Mutational analysis of a minibinder against a ribosomal subunit interface protein

The target is a ribosomal subunit interface protein from Candidatus Yanofskybacteria, possibly a single domain of it. The site comprises its N-terminal strand, the loop and helix that follow, and a neighbouring strand.

Target sequence: MKIIISTKNISLDGALEIFVQEKIGGLEKFIGKSSVVEARVEIGLPSKHHRSGMVYRAEVNLKAGGKLLRATCQHEDLRNAIVDVKNELQQQIKKFKEKRGR

Starting 81-residue minibinder: QNPTIIIIDGDLIIYIQAEEDDNGDYYYLVYFFDKNGNELGSATIKAPGSYELEDLSNDEIQDIVDEAYEKVRDEILEKLQ

Structure prediction before any mutation:
């Protein structure tokens, strides 16, 4: 699975990279033996100027089996925002397979 | 802080960063790593002015990676011999 990660207003370190690879890359098993699977992951702070606490945003565009699935989540914790996006996409994959399979 | 793009493609990990040199010109710094985190090579690609990485399409990112790979291919192959 090919994963493209871009960041906004945050630094990306190796631990965060591994976390994204584990959570978003793990979605491939729910898609099955599909052909090309690619994810665009955008994570960070939406603005440099925050008037209230810091709220991280995670957005993933997942191309799987000729379909484009998208989820966006926000959280006070960046890793939890990523988990929330992963869970949303997992549910969308489940619904997509039910529609297609019968 | 400078935006960063990371591409995870099989066993290859690629970092793209935007930098400004001493003359005010903008460049993409492209790093190639194996899956274990060992650096395989790196290259500098001249950016066309603004270096807004988050605005790049997947095709534009791939063009940057392809150009950088051509510059670093021999270095990578020597490391792998």
């Amino acid at each position: 699975m090919k994963i493209i990660i871009s960041t906004k207003n945050i630094s990306l370190d190796g631990a965060l990279e591994i976390f994204v690879q584990e959570k978003i890359g793990g979605l491939e098993k729910f898609i099955g033996k599909s052909s090309v699977v690619e994810a665009r992951v955008e994570i960070g702070l939406p603005s440099k100027h925050h008037r209230s606490g810091m709220v991280y945003r995670a957005e993933v565009n997942l191309k799987a089996g000729g379909k484009l699935l998208r989820a966006t989540c926000q959280h006070e914790d960046l890793r939890n925002a990523i988990v929330d996006v992963k869970n949303e996409l997992q549910q969308q994959i489940k619904k997509f397979k039910e529609k297609r399979g019968r | 802080q400078n935006p960063t793009i990371i591409i995870i493609d099989g066993d290859l990990i690629i970092y793209i960063q935007a930098e400004e040199d001493d003359n005010g010109d903008y460049y993409y710094l492209v790093y190639f790593f194996d899956k274990n985190g060992n650096e395989l090579g790196s290259a500098t690609i001249k950016a066309p002015g603004s270096y807004e990485l988050e605005d790049l399409s997947n095709d534009e990112i791939q063009d940057i990676v392809d150009e950088a790979y051509e510059k670093v291919r021999d270095e990578i192959l020597e490391k792998l011999q």

All structures and effects described here are computed, and none is confirmed by experiment. Target residues are labelled as such; all others belong to the binder.

Initially, the binder's first strand pairs with the target's, with backbone hydrogen bonds from Thr4, Ile6 and Ile8 to target Thr7, Ile5 and Ile3, respectively. Tyr15 hydrogen-bonds to target Glu17 in the helix, while Leu56, Asn58 and Gln62 make polar contacts among target Lys2, Glu38 and Arg40.

1. Within the binder, the Ile8Phe change increases predicted affinity for the target. On the first strand, Ile8 lies against target Ile3 and Gln21. Phenylalanine keeps these contacts and the backbone pairing, and also reaches target Ile5 and Glu17, suggesting that the ring better fills the space between the target's strand and helix. This mutant becomes the current lead.

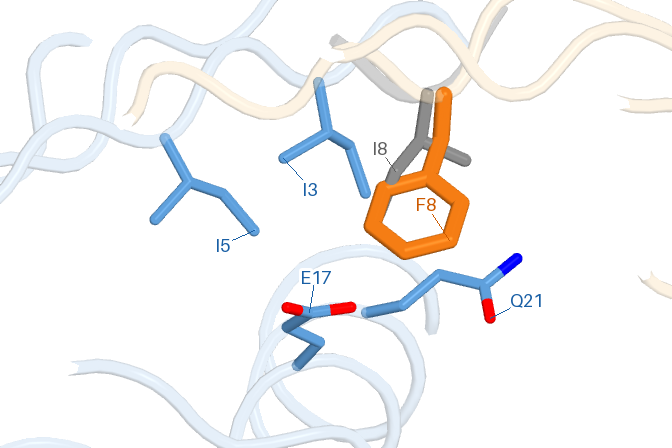
Ile8Phe, with the old side chain in gray, the new one in orange, and target Ile3, Ile5, Glu17 and Gln21 in blue. Each close-up shows one of several predicted models, with close polar atoms joined by dashes; only those that persist from model to model count as bonds in the text.

2. The Pro3Leu/Tyr15Leu/Glu54Arg mutant's modelled affinity, compared with that of the current lead, is much lower, and no reliable complex emerges. Leucine cannot reproduce the hydrogen bond from Tyr15 to target Glu17, and arginine brings a positive charge to a loop position that touches target Lys8. Either could be costly, as could replacing the loop residue Pro3, although it has no stable contact.

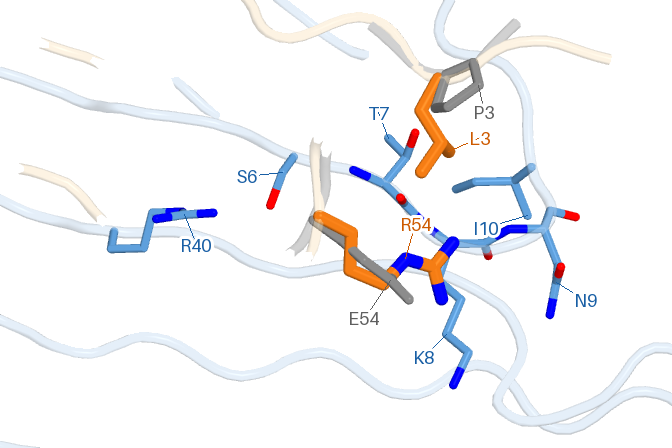
Glu54Arg and Pro3Leu superimposed on the lead's pose, near target Thr7, Lys8, Asn9 and Arg40.

3. In mutant Tyr15Phe, predicted target binding is greatly diminished. Tyr15, on the second strand, both rests against target Glu17 and hydrogen-bonds to it; with phenylalanine, the binder's placement becomes uncertain. Since only the hydroxyl is removed, its bond to the carboxylate is probably an important anchor.

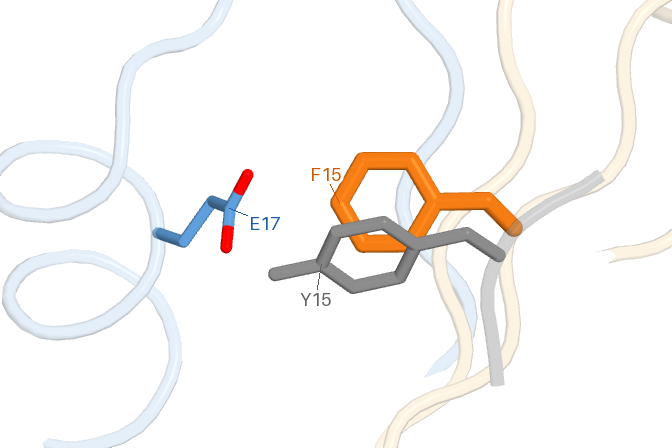
Tyr15Phe beside target Glu17.

4. The Ile6Phe/Leu53Gln/Gln62Trp change sharply decreases computed affinity, leaving no well-defined binding mode. In the current lead, Ile6 on the paired strand contacts target Leu12 and Glu17, loop residue Leu53 grazes target Arg40, and Gln62 in the helix hydrogen-bonds to target Lys2. Crowding by the aromatic rings or loss of that bond may be responsible, but the effects are not separated.

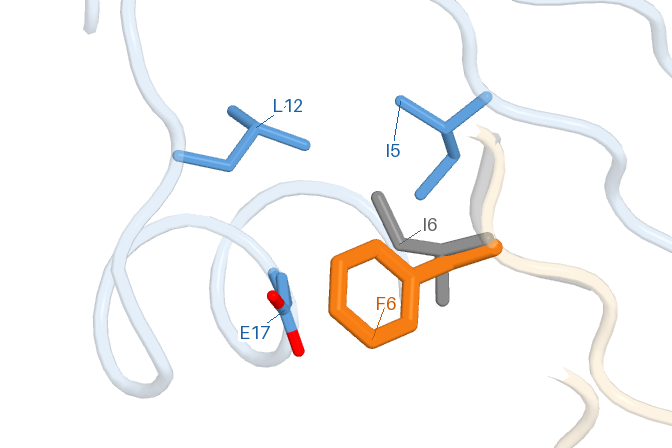
Ile6Phe overlaid on the lead's pose, with target Ile5, Leu12 and Glu17.

5. The Glu54Ile mutant's expected affinity is about the same as that of the current lead. This loop residue trades contact with target Lys8 for contact with target Glu42, and Ile6 gains packing against target Ile5. Glutamate thus appears dispensable here, but the mutation is not carried forward.

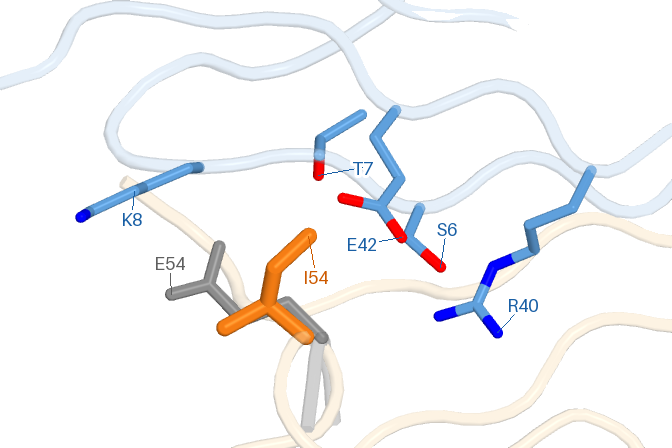
Glu54Ile with target Ser6, Thr7, Lys8, Arg40 and Glu42.

6. For mutant Phe8Ala, modelled binding is severely weakened, and the binder cannot be placed with confidence. A methyl group presumably leaves empty most of the space that the ring occupies among target Ile3, Ile5, Glu17 and Gln21.

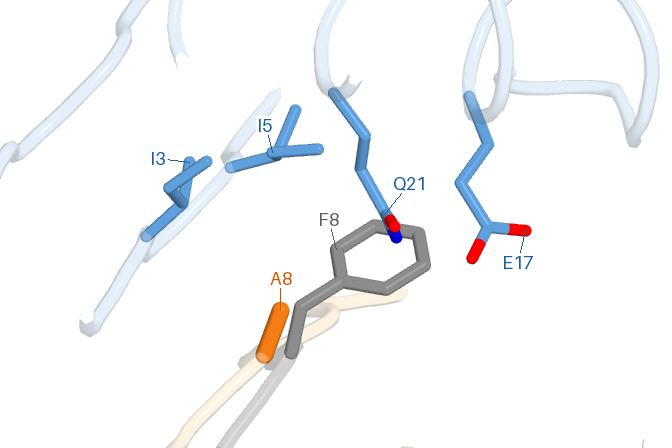
Phe8Ala among target Ile3, Ile5, Glu17 and Gln21.

7. Within the binder, the Ile7Gln/Phe8Thr/Asn58Asp change greatly decreases predicted affinity. No dependable complex is obtained, so any explanation rests on the old contacts. Ile7 lies against target Lys2 and Ile4, and replacing it together with Phe8 strips hydrophobic surface from the first strand. Aspartate in the helix might also repel target Glu38, to which Asn58 hydrogen-bonds alongside target Arg40.

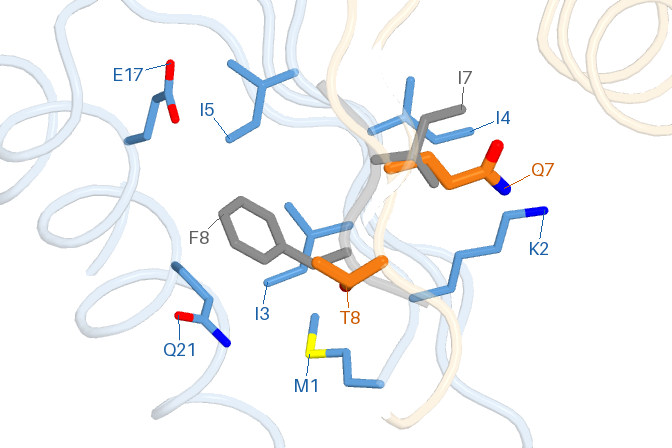
Phe8Thr and Ile7Gln superimposed on the lead's pose, with target Lys2, Ile3, Ile4, Ile5, Glu17 and Gln21.

8. The Pro3Asp/Phe33Lys mutant's computed affinity, compared with that of the current lead, is higher. Where proline makes no lasting contact, Asp3 touches target Thr7 and hydrogen-bonds to the backbone of target Asn9, extending the interface beyond the paired strand. Glu54 also gains a salt bridge to target Lys8. Position 33, on the third strand, stays out of steady contact, so Asp3 is the likelier contributor, though neither mutation is tested alone. Both are carried forward.

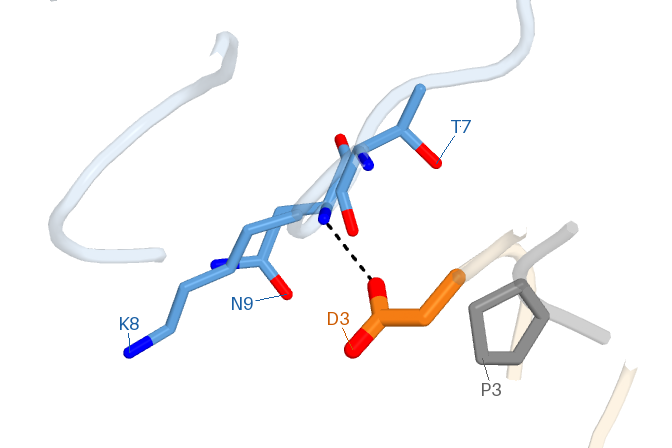
Pro3Asp beside target Thr7, Lys8 and Asn9.

9. In mutant Gly49Lys/Ser50Glu/Glu54Ser, predicted target binding is enhanced. Loop positions 49 and 50 have no stable target contact before or after. Ser54 gives up the salt bridge to target Lys8 and only brushes that residue and its surroundings, although Glu52 pairs with the same lysine in this mutant. The contacts do not clearly explain the gain. All three mutations enter the current lead.

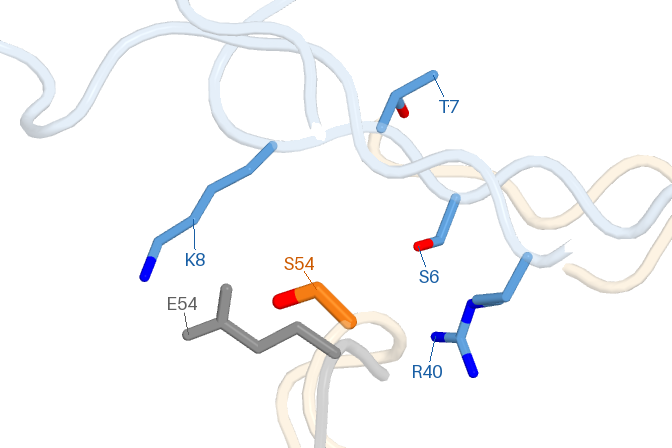
Glu54Ser with target Ser6, Thr7, Lys8 and Arg40.

10. The Asp3Thr/Glu52Tyr/Leu56Met change decreases modelled affinity. Thr3 loses the hydrogen bond to target Asn9 and most of the aspartate's packing, Tyr52 loses the salt bridge to target Lys8, and packing along the first strand shifts. Met56 keeps the bond to target Arg40, which uses the binder's backbone. Removing acidic loop residues from around the target lysine is a plausible cause.

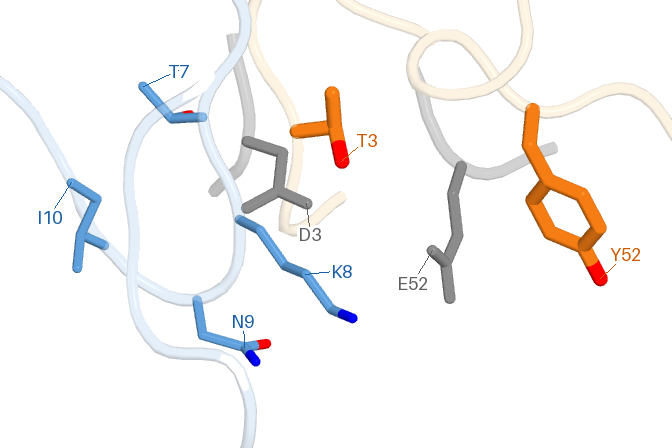
Asp3Thr and Glu52Tyr with target Thr7, Lys8, Asn9 and Ile10.

11. The Asp66Asn mutant's predicted affinity is essentially that of the current lead. Neither side chain at this helix position steadily engages the target, which fits the indifference to its charge. The current lead keeps Asp66.

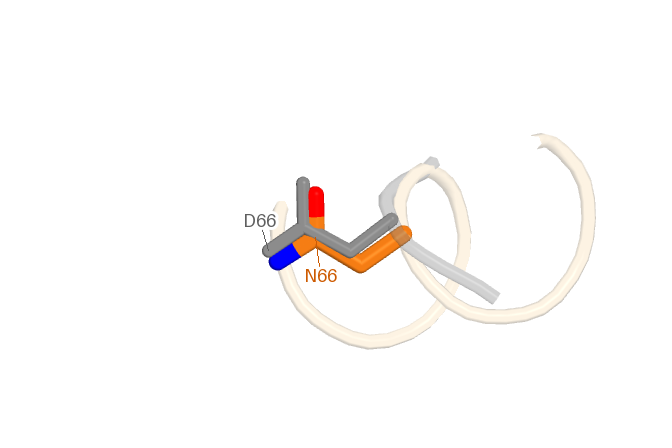
Asp66Asn, with no target residue near enough to be drawn.

12. For mutant Ile5Met/Tyr15Phe/Ser57Thr, expected binding is greatly diminished, and the bound arrangement is unresolved. In the current lead, Ile5 on the first strand rests on target Ser6, and loop residue Ser57 lightly touches target Arg40. Losing the Tyr15 hydroxyl that bonds to target Glu17 may be sufficient, as in mutant 3, so little can be concluded about the other mutations.

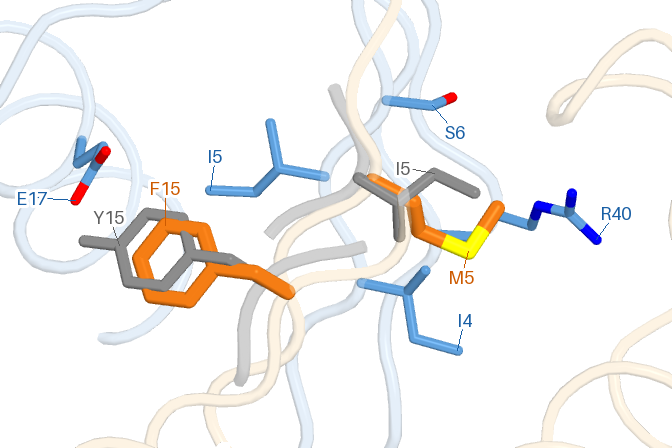
Ile5Met and Tyr15Phe with target Ile4, Ile5, Ser6, Glu17 and Arg40.

13. Within the binder, the Asn2Ile/Ile5Leu change strongly decreases computed affinity. Leu5 still meets target Ser6, but Ile2 loses the asparagine's faint contacts with target Thr7, Ile10 and Ser11. The adjacent Asp3 also releases target Thr7, Lys8 and Asn9. New contacts, from the Ser54 backbone to target Arg40 and from Ile61 to target Ile4, do not compensate. Either mutation may displace the binder's N-terminal loop.

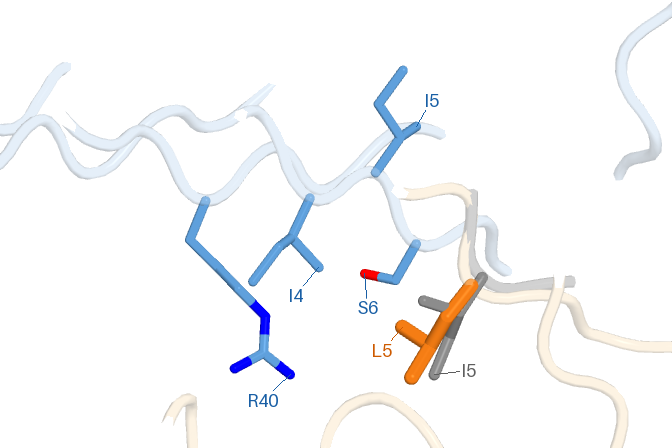
Ile5Leu with target Ile4, Ile5, Ser6 and Arg40.

14. The Asn2Lys/Asp9Ala/Ser54Tyr mutant's modelled affinity is lower than that of the current lead. Position 2 keeps its glancing contacts, and Tyr54 settles against target Thr7, Lys8 and Glu42, which serine only skims. On the first strand, however, Ala9 loses the aspartate's contact with target Lys2. Removing an acid beside that lysine may outweigh the added packing, although no mutation is isolated.

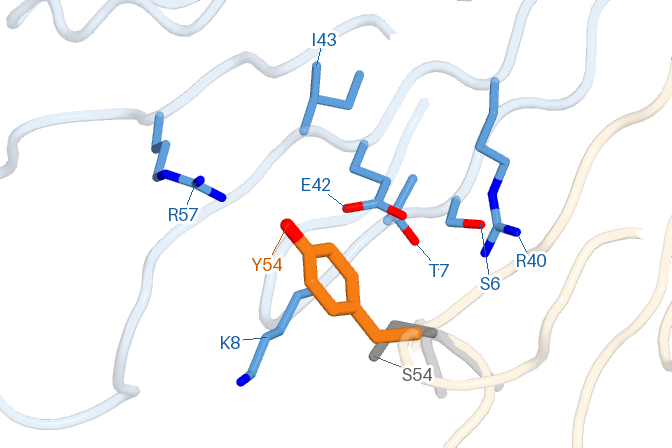
Ser54Tyr with nearby target residues, including Thr7, Lys8, Arg40 and Glu42.

15. In mutant Asp22Ser/Asp66Asn, predicted target binding is roughly preserved. Loop position 22 and helix position 66 lack persistent target contacts before and after, suggesting that these charges contribute little. Neither mutation is retained.

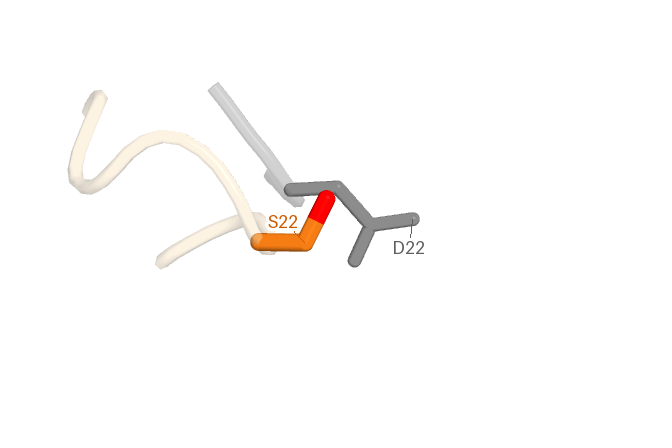
Asp22Ser, with no target residue within drawing range.

16. The Asp22Ser/Pro48Asp change does not appreciably alter computed affinity. In effect it moves a negative charge from one loop to another, and neither the old nor the new residues hold a contact with the target. The current lead is unchanged.

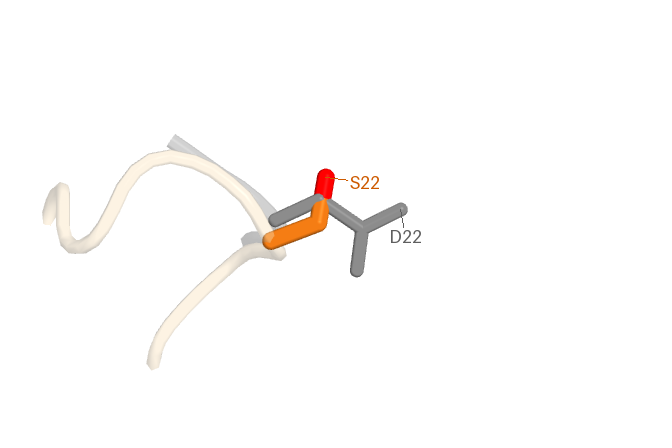
Asp22Ser in the Asp22Ser/Pro48Asp mutant, with no target residue close enough to show.

17. The Phe8Ser mutant's expected affinity, compared with that of the current lead, is lower. Serine maintains the backbone pairing with target Ile3 but loses the ring's packing against target Ile5, Glu17 and Gln21. Ile7 also parts from target Lys2, while Ile6 picks up target Leu12. Unlike Phe8Ala, this mutant retains a defined complex, possibly because it is made in a later lead.

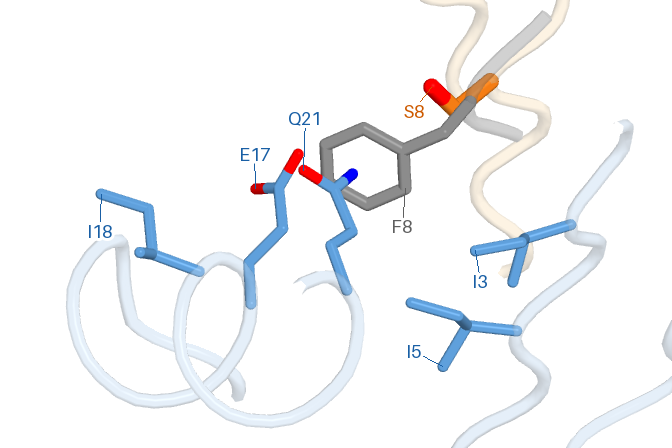
Phe8Ser among target Ile3, Ile5, Glu17, Ile18 and Gln21.

18. For mutant Asp9Arg/Asn58Ser, modelled binding is sharply diminished, with no trustworthy placement of the binder. Arginine reverses the charge beside target Lys2, and serine may be too short to replace Asn58, which contacts target Ile4 and hydrogen-bonds to target Arg40. Either mutation, or both, could account for the loss.

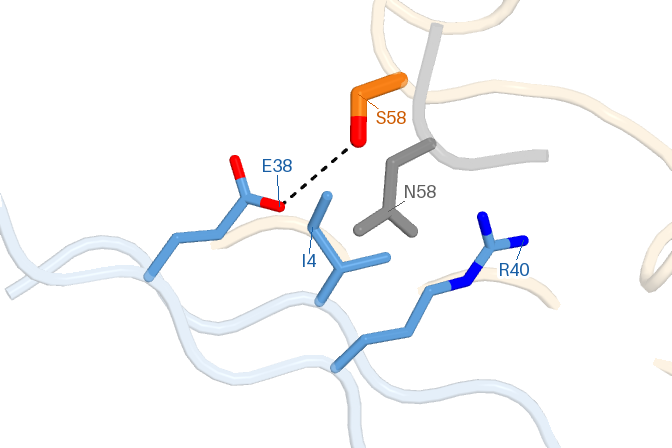
Asn58Ser with target Ile4, Glu38 and Arg40.

19. Within the binder, the Phe8Thr change decreases predicted affinity. Threonine keeps the backbone pairing and adds a hydrogen bond to target Gln21, but the ring's packing disappears. Ile6 shifts from target Ile5 to target Leu12, and Ile7 loses target Lys2. A polar bond apparently cannot substitute for hydrophobic bulk here, and Phe8 stays.

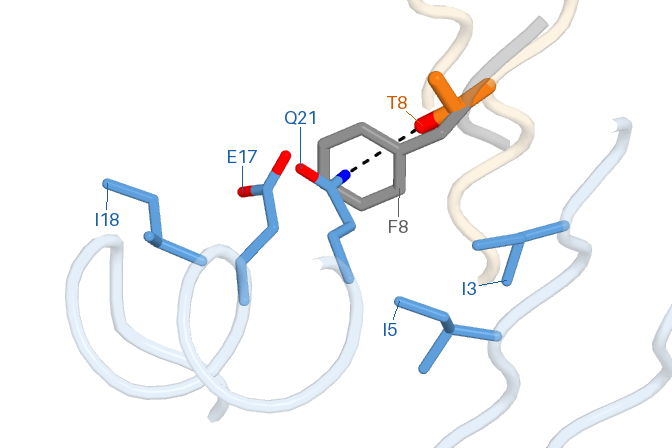
Phe8Thr among target Ile3, Ile5, Glu17, Ile18 and Gln21.

The best design overall is mutant 9, which differs from the start by Pro3Asp/Ile8Phe/Phe33Lys/Gly49Lys/Ser50Glu/Glu54Ser. Its interface is confidently modelled, and its predicted binding is far better than that of the starting design.

Final sequence: QNDTIIIFDGDLIIYIQAEEDDNGDYYYLVYFKDKNGNELGSATIKAPKEYELSDLSNDEIQDIVDEAYEKVRDEILEKLQ

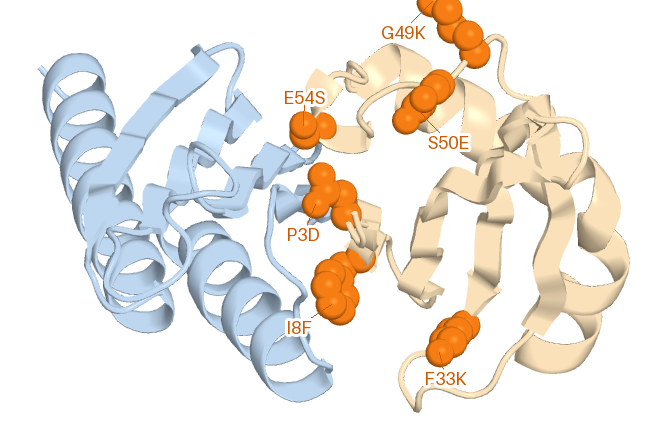
The final complex, with the target in pale blue, the binder in pale orange and side chains that differ from the start as orange spheres.

The predictions favor a binder that pairs a strand with the target's N-terminal strand through positions 4, 6 and 8, then adds side-chain contacts to the target helix. The clearest preferences are a large hydrophobic residue at position 8, where phenylalanine is the best tried, and tyrosine at position 15, whose hydroxyl bonds to target Glu17.

Less direct evidence, from combined mutations, favors isoleucines at positions 5 to 7, acidic Asp3 and Glu52 near target Lys8, and Asp9 near target Lys2. It also supports the amides Asn58 and Gln62, which bond to target Arg40 and Lys2, respectively. Position 56 contacts the target through its backbone, while positions 22, 48, 54 and 66 tolerate some substitution. The predictions argue against small or polar residues at position 8 and against removing the Tyr15 hydroxyl. More tentatively, they disfavor disturbing the binder's N-terminal loop or removing the acids at positions 3, 9 and 52.